# Shaping a nanobody against an MbtH-like protein

Our target is an MbtH-like domain-containing protein from Streptomyces. The site spans several strands and neighboring loops, where aromatic and aliphatic side chains lie among charged ones.

Target sequence: MKCSARLTNSFAGEWELYVVTDGTSLDWPEHSFERTAPVPTLQERADALALLGYSVADEVAWEWQEIPSGVMDRVELLASVNVQPMGGAA

The binder is a nanobody of 119 residues, numbered sequentially along the chain rather than by an antibody scheme.

Starting sequence: QVQLVESGGGLVQPGGSLRLSCAASGSDLSIVRMGWYRQAPGEQRESVASMLLASRTAYADSVKGRFTISRDNAKNTVALQMNSLKPEDTAVYYCHARYEEDDMYDRYWGQGTQVTVSS

Structure prediction before any mutation:
């Protein structure tokens, strides 16, 4: 079962992580790092995912992209990675 | 085929109140962020208030304490309660939404609703 995690600063510049699951976005687990800088380290992201019940697949790097902000004076970023439930069977 | 339907704009005296509403219609798309932007004539669009997923809110400094964003999850709507309105709040207000399923992460915009604060 493949799930995907997102790390983004699209909300007020603060770093947020959420996991896309099969339900609606109202049910998606989320974690706020409650800061605009620095970007969460790989360990901080892994720890947040573990709190949410997920782990990053081995050897998979986070994939970064710039996303439209709707205004000209701000850059919004999004990073993605495949994750799996902790203790879940393949 | 997402459609955003705005309502609630109008003419109001300084110090008055208005409530804007935006309903998102379409399939069971996964809304990540909804919010309100505004644009006055000759100016660039600016963010007014936004909500991430179902709970986190943020406001422009110029509206903090006067405007409140809220979401009715049962109706998939977002509202902006605007109190203590000032002439400087005069603008076209746009609802916007961002969905997870959109690979381009494009923002969906309503047609806008005019708010005029004038004595």
């Amino acid at each position: 079962m493949k799930c995907s995690a997102r790390l983004t600063n699209s909300f007020a510049g603060e770093w947020e992580l959420y996991v896309v699951t099969d339900g609606t976005s109202l049910d998606w687990p989320e974690h706020s790092f409650e800061r605009t800088a620095p970007v969460p380290t790989l360990q901080e992201r892994a720890d947040a995912l573990a709190l949410l019940g997920y782990s990053v697949a081995d050897e998979v790097a986070w994939e970064w992209q710039e996303i439209p902000s709707g205004v000209m004076d701000r850059v919004e970023l999004l990073a993605s990675v495949n994750v799996q439930p902790m203790g879940g069977a393949a | 085929q997402v459609q955003l339907v705005e309502s609630g704009g109008g003419l109001v005296q300084p110090g008055g109140s208005l409530r804007l509403s935006c309903a998102a219609s379409g399939s069971d798309l996964s809304i990540v962020r909804m919010g309100w932007y505004r644009q006055a004539p000759g100016e660039q669009r600016e963010s007014v208030a936004s909500m991430l997923l179902a709970s986190r809110t943020a406001y422009a400094d110029s509206v903090k304490g006067r405007f409140t964003i809220s979401r009715d999850n049962a109706k998939n709507t977002v509202a902006l309660q605007m109190n203590s309105l000032k002439p400087e709040d005069t603008a076209v207000y746009y609802c916007h939404a961002r969905y997870e399923e959109d690979d381009m992460y494009d923002r969906y915009w309503g047609q806008g609703t005019q708010v005029t604060v004038s004595s």

Every structure here is a computed model, and every outcome is a prediction rather than a measurement. Each candidate is built on the best design so far, the incumbent, and compared with it.

## Across the three binding loops

With Ile31→Phe + Val32→Ile + Tyr105→Phe, predicted binding is reduced. Originally, the binder's Ile31 backbone hydrogen-bonds to target Ser25, Val32 rests on target Tyr18, and Tyr105 grazes target Pro68. The candidate cannot be placed reliably, so we have no new contacts to read and no single substitution to blame.

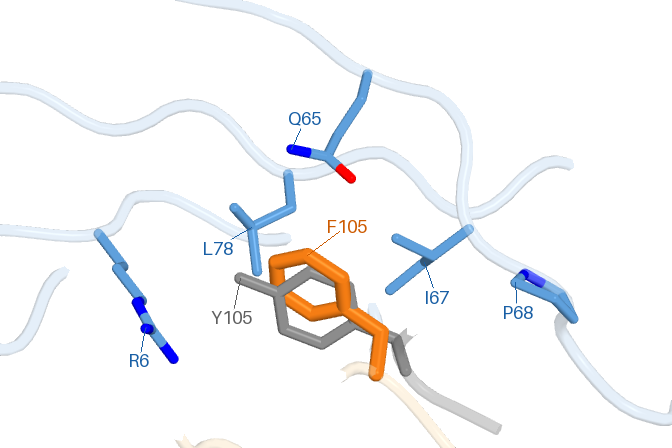
Tyr105→Phe near target Arg6, Ile67, Pro68 and Leu78, with the old side chain gray, the new one orange and target residues blue. The close-ups each come from a single predicted structure, whose polar contacts are dashed; the text counts only contacts that most of the models share.

Leu52→Phe + Tyr105→Asp leaves predicted binding about the same. In CDR2, the phenylalanine keeps leucine's contacts with target Phe11 and Glu16 and also reaches Thr8 and Tyr18. In CDR3, aspartate only brushes target Pro68, as tyrosine did. The broader contact brings no net gain, and the starting design stays.

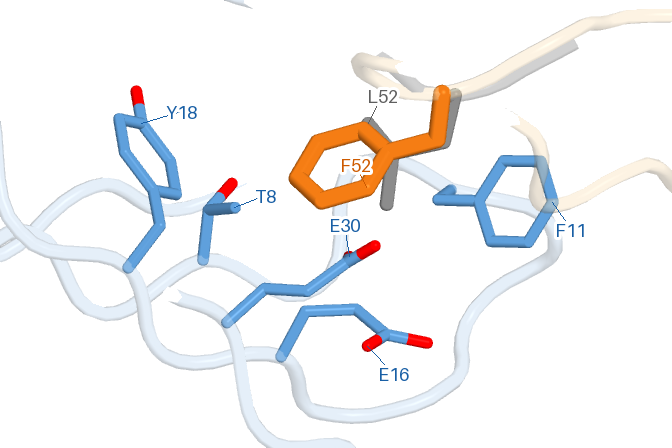
Leu52→Phe among target Thr8, Phe11, Glu16 and Tyr18.

Asp103→Leu + Arg107→Asn gives a better predicted binder. In CDR3, Asp103 had no lasting contact, whereas leucine lies against target Arg6 and Ser80, plausibly using the hydrocarbon stretch of the arginine. Asn107 keeps the hydrogen bond to the target's Pro68 backbone but gives up contact with Ser69 and a salt bridge to Glu76. Binder Arg98 now takes over that bridge and also bonds to Pro68. We cannot split the credit, and both substitutions enter the incumbent.

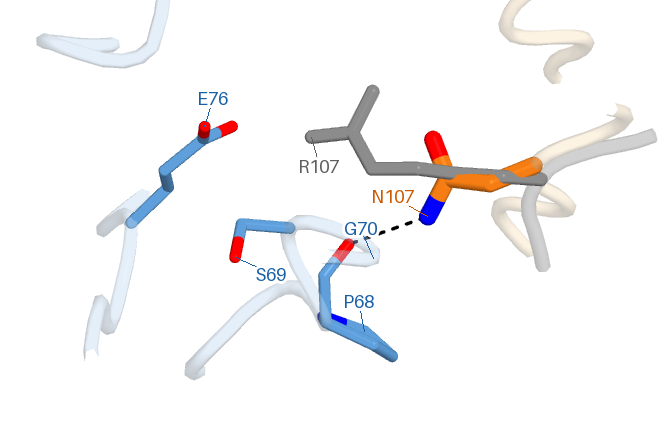
Arg107→Asn beside target Pro68, Ser69 and Glu76.

For Arg33→Glu + Tyr105→Leu, predicted binding is essentially unchanged. CDR1's Arg33 loses its bond to the target's Ser10 backbone and its salt bridge to Glu76, with glutamate leaning on target Phe11 instead. Tyr105 by now bonds to target Arg6 and lies on Ile67 and Leu78, and leucine preserves only the nonpolar contacts. The lost polar links may be dispensable, or offset by new contacts from binder Leu29. Neither substitution is kept.

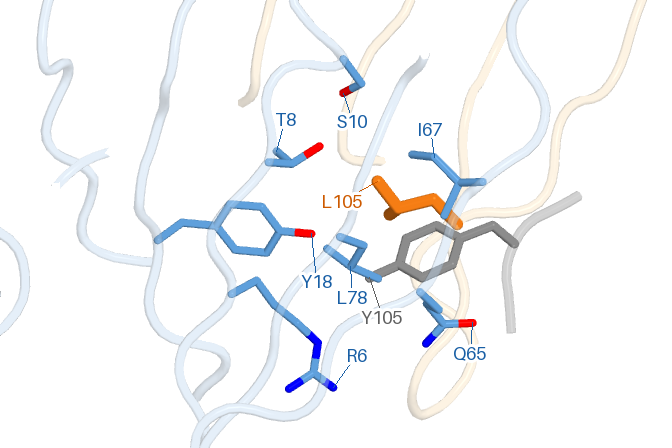
Tyr105→Leu with target Arg6, Ile67 and Leu78.

Leu103→Thr, on its own, makes the nanobody less likely to bind, by the model. Leucine's packing against target Arg6 and Ser80 disappears, and threonine scarcely reaches Gln65. This suggests that the position needs a longer nonpolar side chain, and the leucine stays.

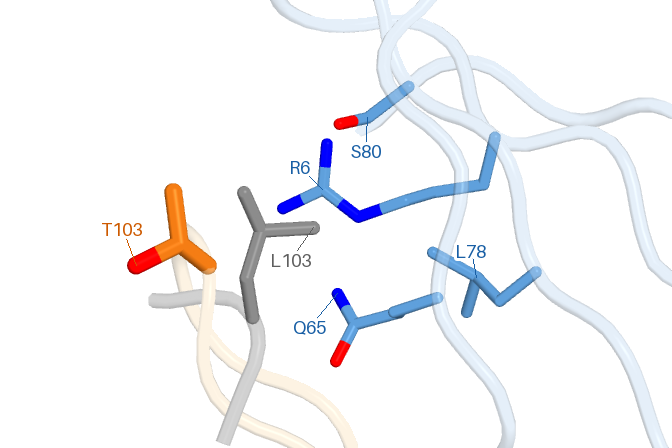
Leu103→Thr near target Arg6, Gln65 and Ser80.

## CDR2 and the surface from Tyr18 to Ser32 of the target

Leu53→Phe reduces predicted binding. Leucine sits on target Tyr18 and Glu30, and phenylalanine extends to Ser25 and Trp28 as well, while binder Ala54 loses touch with target Leu26. The ring may nudge the loop out of place, though the contacts alone do not settle why it fares worse.

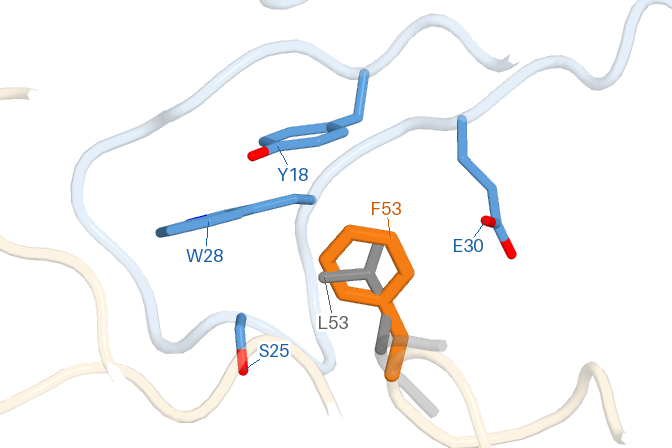
Leu53→Phe among target Tyr18, Ser25, Trp28 and Glu30.

Leu53→Tyr + Leu103→Met is also a poorer predicted binder. Tyrosine retains target Tyr18 and Glu30 and adds a hydrogen bond to Glu16, but binder Ser55 loses its bond to target Glu30. Methionine keeps target Arg6 and gains a backbone bond to Gln65 while letting go of Ser80. Either substitution could be responsible, and both leucines remain.

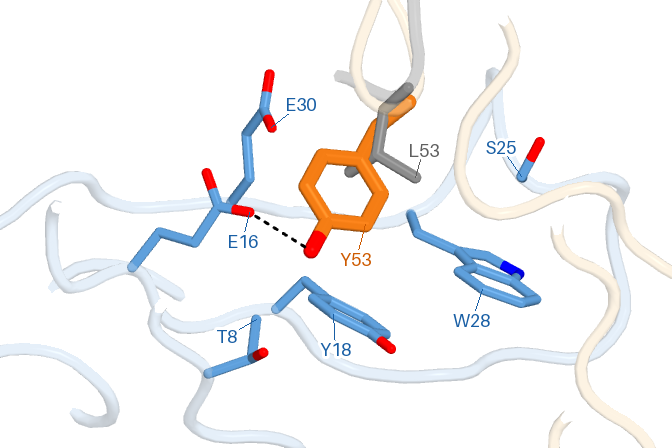
Leu53→Tyr with target Glu16, Tyr18 and Glu30.

Arg56→Ile improves predicted binding. The arginine looked well placed, touching target Phe11, bridging to Glu16 and bonding to Ser32. Isoleucine instead lies along target Glu30, His31 and Ser32, with its backbone bonded to Glu30. Meanwhile, binder Arg33 switches from target Glu76 to Glu16 and settles against Phe11. A β-branched residue suits an extended backbone, which may help CDR2 align with this strand while another arginine serves Glu16. Ile56 joins the incumbent.

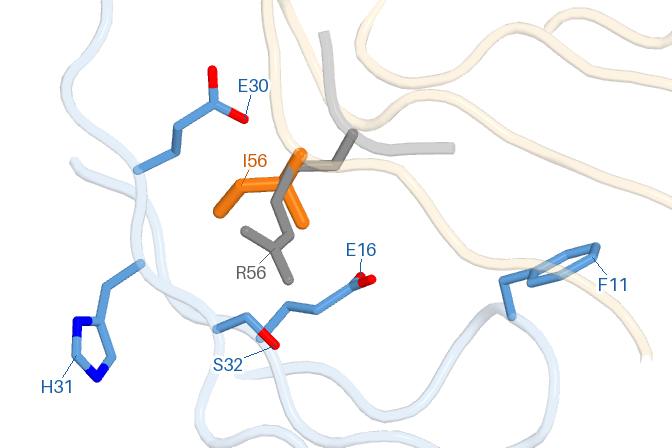
Arg56→Ile with target Phe11, Glu16, Glu30, His31 and Ser32.

After Ser50→Ala + Leu53→Val + Arg98→Pro, the nanobody is far less likely to bind, by the model. Alanine touches target Phe11 just as serine did. Leu53, however, now spans target Tyr18, Ser25, Trp28 and Glu30, and valine holds only Ser25. Proline loses Arg98's links to target Pro68 and Glu76 and may also distort the base of CDR3. With several plausible causes, all three are set aside.

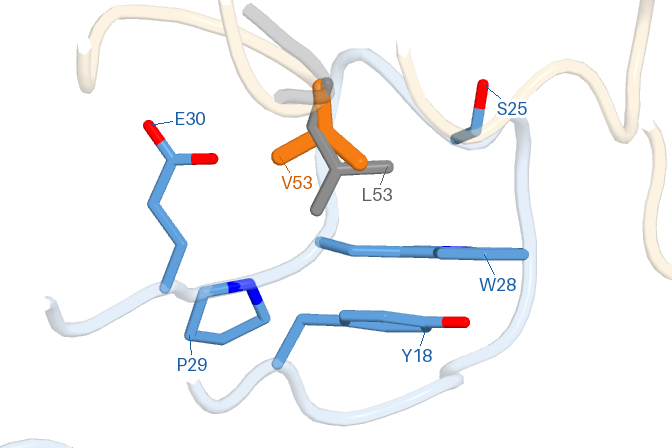
Leu53→Val near target Tyr18, Ser25, Trp28 and Glu30.

## Charged residues in CDR3 and nearby contacts

Arg98→Glu yields a better predicted binder. This charge reversal trades the bond to the target's Pro68 backbone and the salt bridge to Glu76 for a hydrogen bond to target Ser10. The contacts do not explain the gain well, but they show that this bridge is not required. Glu98 is carried forward.

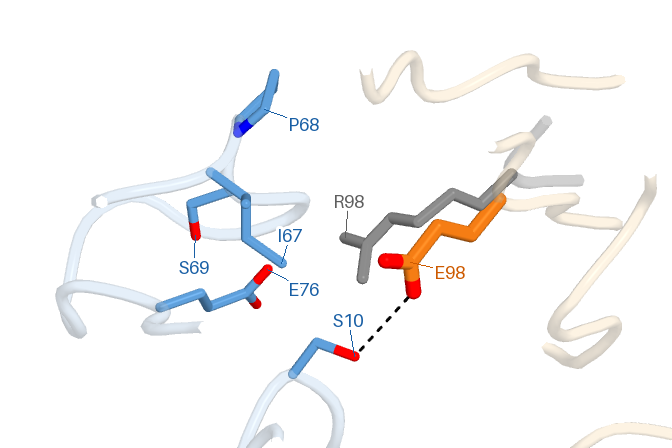
Arg98→Glu with target Ser10, Pro68 and Glu76.

Predicted binding is about unchanged by Glu100→Asp. The shorter acid keeps the salt bridge to target Arg6 and adds a hydrogen bond to Tyr18. Against that, binder Leu103 and Tyr105 lose hydrogen bonds, and binder Glu98 sits near the like-charged target Glu76. These effects may cancel, and the incumbent retains glutamate.

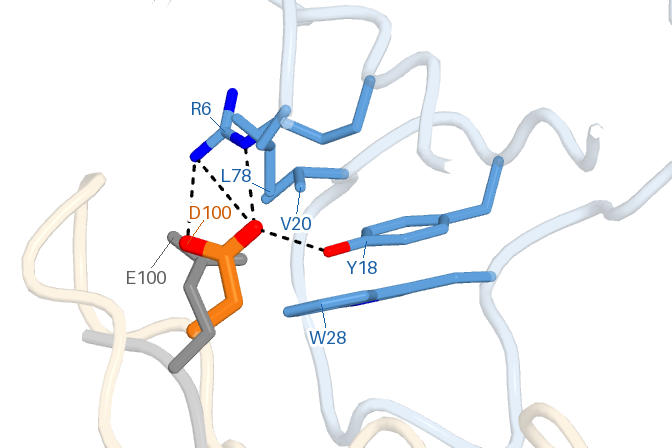
Glu100→Asp near target Arg6, Tyr18 and Trp28.

Leu53→Val + Glu100→Asp lowers predicted binding. Aspartate again engages target Arg6 and Tyr18. Valine touches target Tyr18, Trp28 and Glu30, exchanging Ser25 for Leu26. Because the aspartate alone was roughly neutral, valine is the likelier cause, perhaps filling this space less snugly than leucine. The pair is dropped.

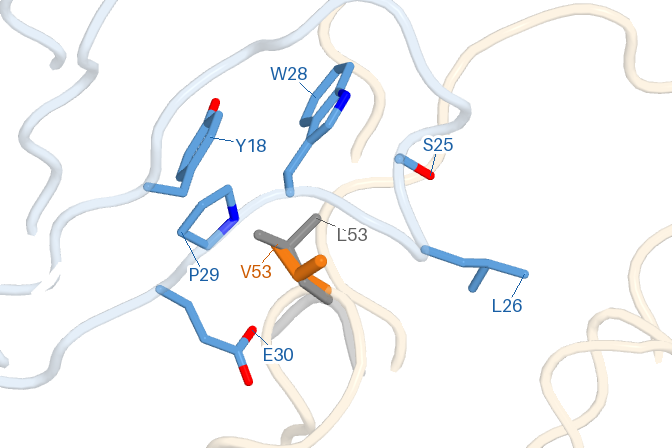
Leu53→Val with target Tyr18, Leu26, Trp28 and Glu30.

Ala58→Leu + Asn107→Gln makes a poorer predicted binder. Both larger side chains add contact: in CDR2, leucine reaches beyond target Phe11 to Glu14, and in CDR3, glutamine rests on target Pro68 while keeping the bond to its backbone. Yet binder Leu103 and Tyr105 lose their bonds to target Gln65 and Arg6. The same losses accompanied a neutral result earlier, so the cause is unclear. The incumbent stands.

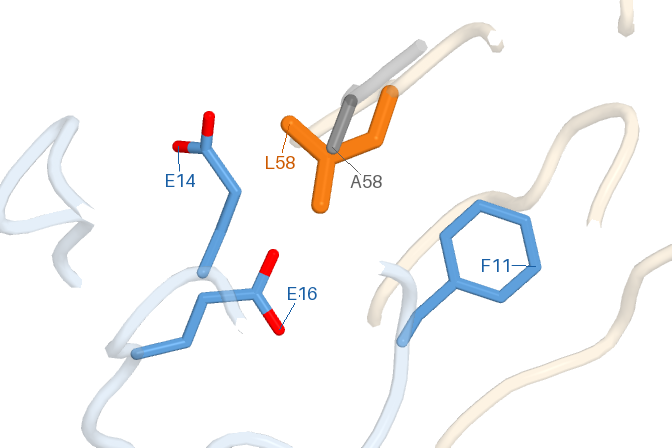
Ala58→Leu beside target Phe11, Glu14 and Glu16.

## The target's Ile67 and Leu78 patch and the flanking loops

Tyr105→Asn sharply reduces predicted binding. Asparagine finds a hydrogen bond to target Tyr18 but abandons Arg6, Ile67 and Leu78. Binder Leu103 also slips off target Arg6, and Asn107 loses target Pro68. The ring probably anchors this stretch of CDR3, so it stays. Aspartate was tolerated here earlier, but in a design where position 105 hardly met the target.

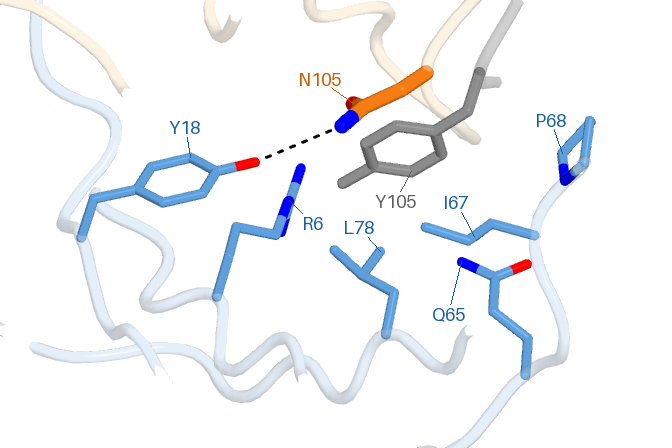
Tyr105→Asn among target Arg6, Tyr18, Ile67 and Leu78.

With Leu29→Ser + Ser30→Asn + Tyr105→Phe, the nanobody is more likely to bind, by the model. In CDR1, Leu29 had no stable partner, whereas serine meets target Thr24 and hydrogen-bonds to Ser25, including backbone to backbone. Asn30 only skims target Ser25 and Trp28, like its predecessor. Phenylalanine gives up the bond to target Arg6 but keeps Ile67 and Leu78 and adds Pro68, which suggests that the ring matters more than the hydroxyl. All three enter the incumbent, with the credit undivided.

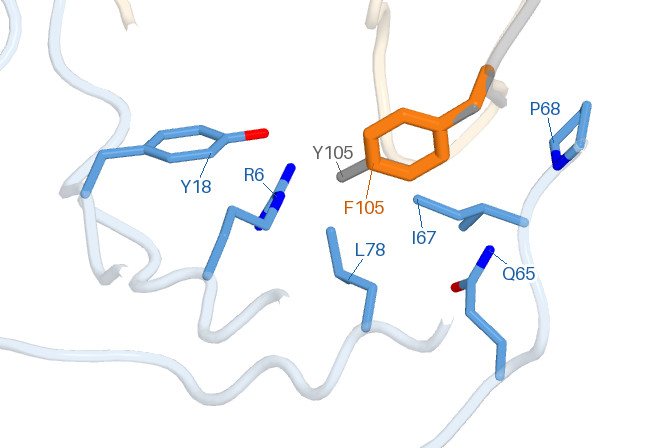
Tyr105→Phe with target Arg6, Ile67, Pro68 and Leu78.

Leu53→Tyr + Glu100→Asp + Leu103→Trp is a much poorer predicted binder. Tyrosine leaves target Tyr18 and Trp28 for Ser25 and Leu26, while aspartate keeps its links to target Arg6 and Tyr18. Tryptophan spreads over target Arg6, Glu63 to Gln65, and Leu78 to Ser80, but binder Phe105 loses target Pro68. The bulky rings may displace their neighbors, although neither is tested alone. None of these substitutions is kept.

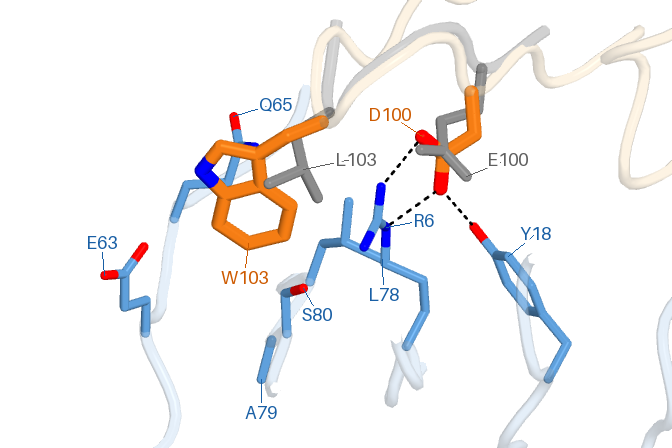
Leu103→Trp and Glu100→Asp with target Arg6, Tyr18, Glu63, Gln65, Leu78 and Ser80.

## What the target asks of a binder

The best design overall carries Leu29→Ser + Ser30→Asn + Arg56→Ile + Arg98→Glu + Asp103→Leu + Tyr105→Phe + Arg107→Asn. It is a far better predicted binder than the start, and its interface is modeled with confidence.

Final sequence: QVQLVESGGGLVQPGGSLRLSCAASGSDSNIVRMGWYRQAPGEQRESVASMLLASITAYADSVKGRFTISRDNAKNTVALQMNSLKPEDTAVYYCHAEYEEDLMFDNYWGQGTQVTVSS

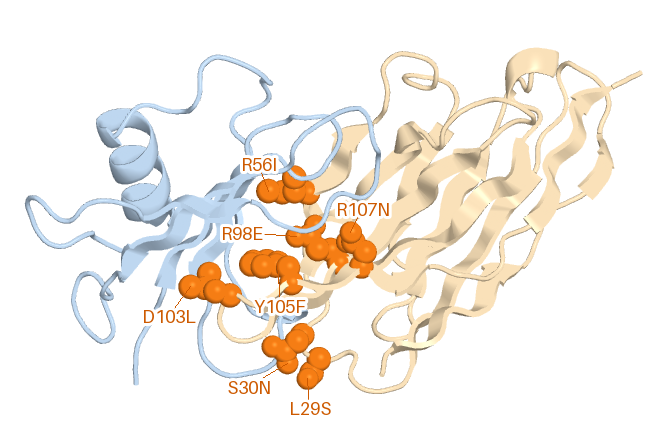
The final complex, with the target pale blue, the binder pale orange and side chains that differ from the start as orange spheres.

In CDR3, the predictions favor a nonpolar ring at binder position 105 over target Ile67, Pro68 and Leu78, and leucine at 103 against target Arg6 and Ser80. An acid at 100 pairs with target Arg6, Glu98 bonds to target Ser10, and Asn107 meets the target's Pro68 backbone.

In CDR2, they favor medium-sized aliphatic residues: Leu53 by target Tyr18 and Trp28, and Ile56 along target Glu30 to Ser32. In CDR1, the favored design holds target Ser25 through Ser29 and the Ile31 backbone. Binder Arg33, Tyr37, Ser47, Ser50 and Ala58 surround target Phe11, though their individual contributions are untested.

The predictions argue against small polar residues at binder positions 103 and 105 once these engage the target, and against aromatic rings or valine at 53. Above all, they do not reward extra contacts or salt bridges for their own sake, and appear to favor side chains that fit while leaving their neighbors seated.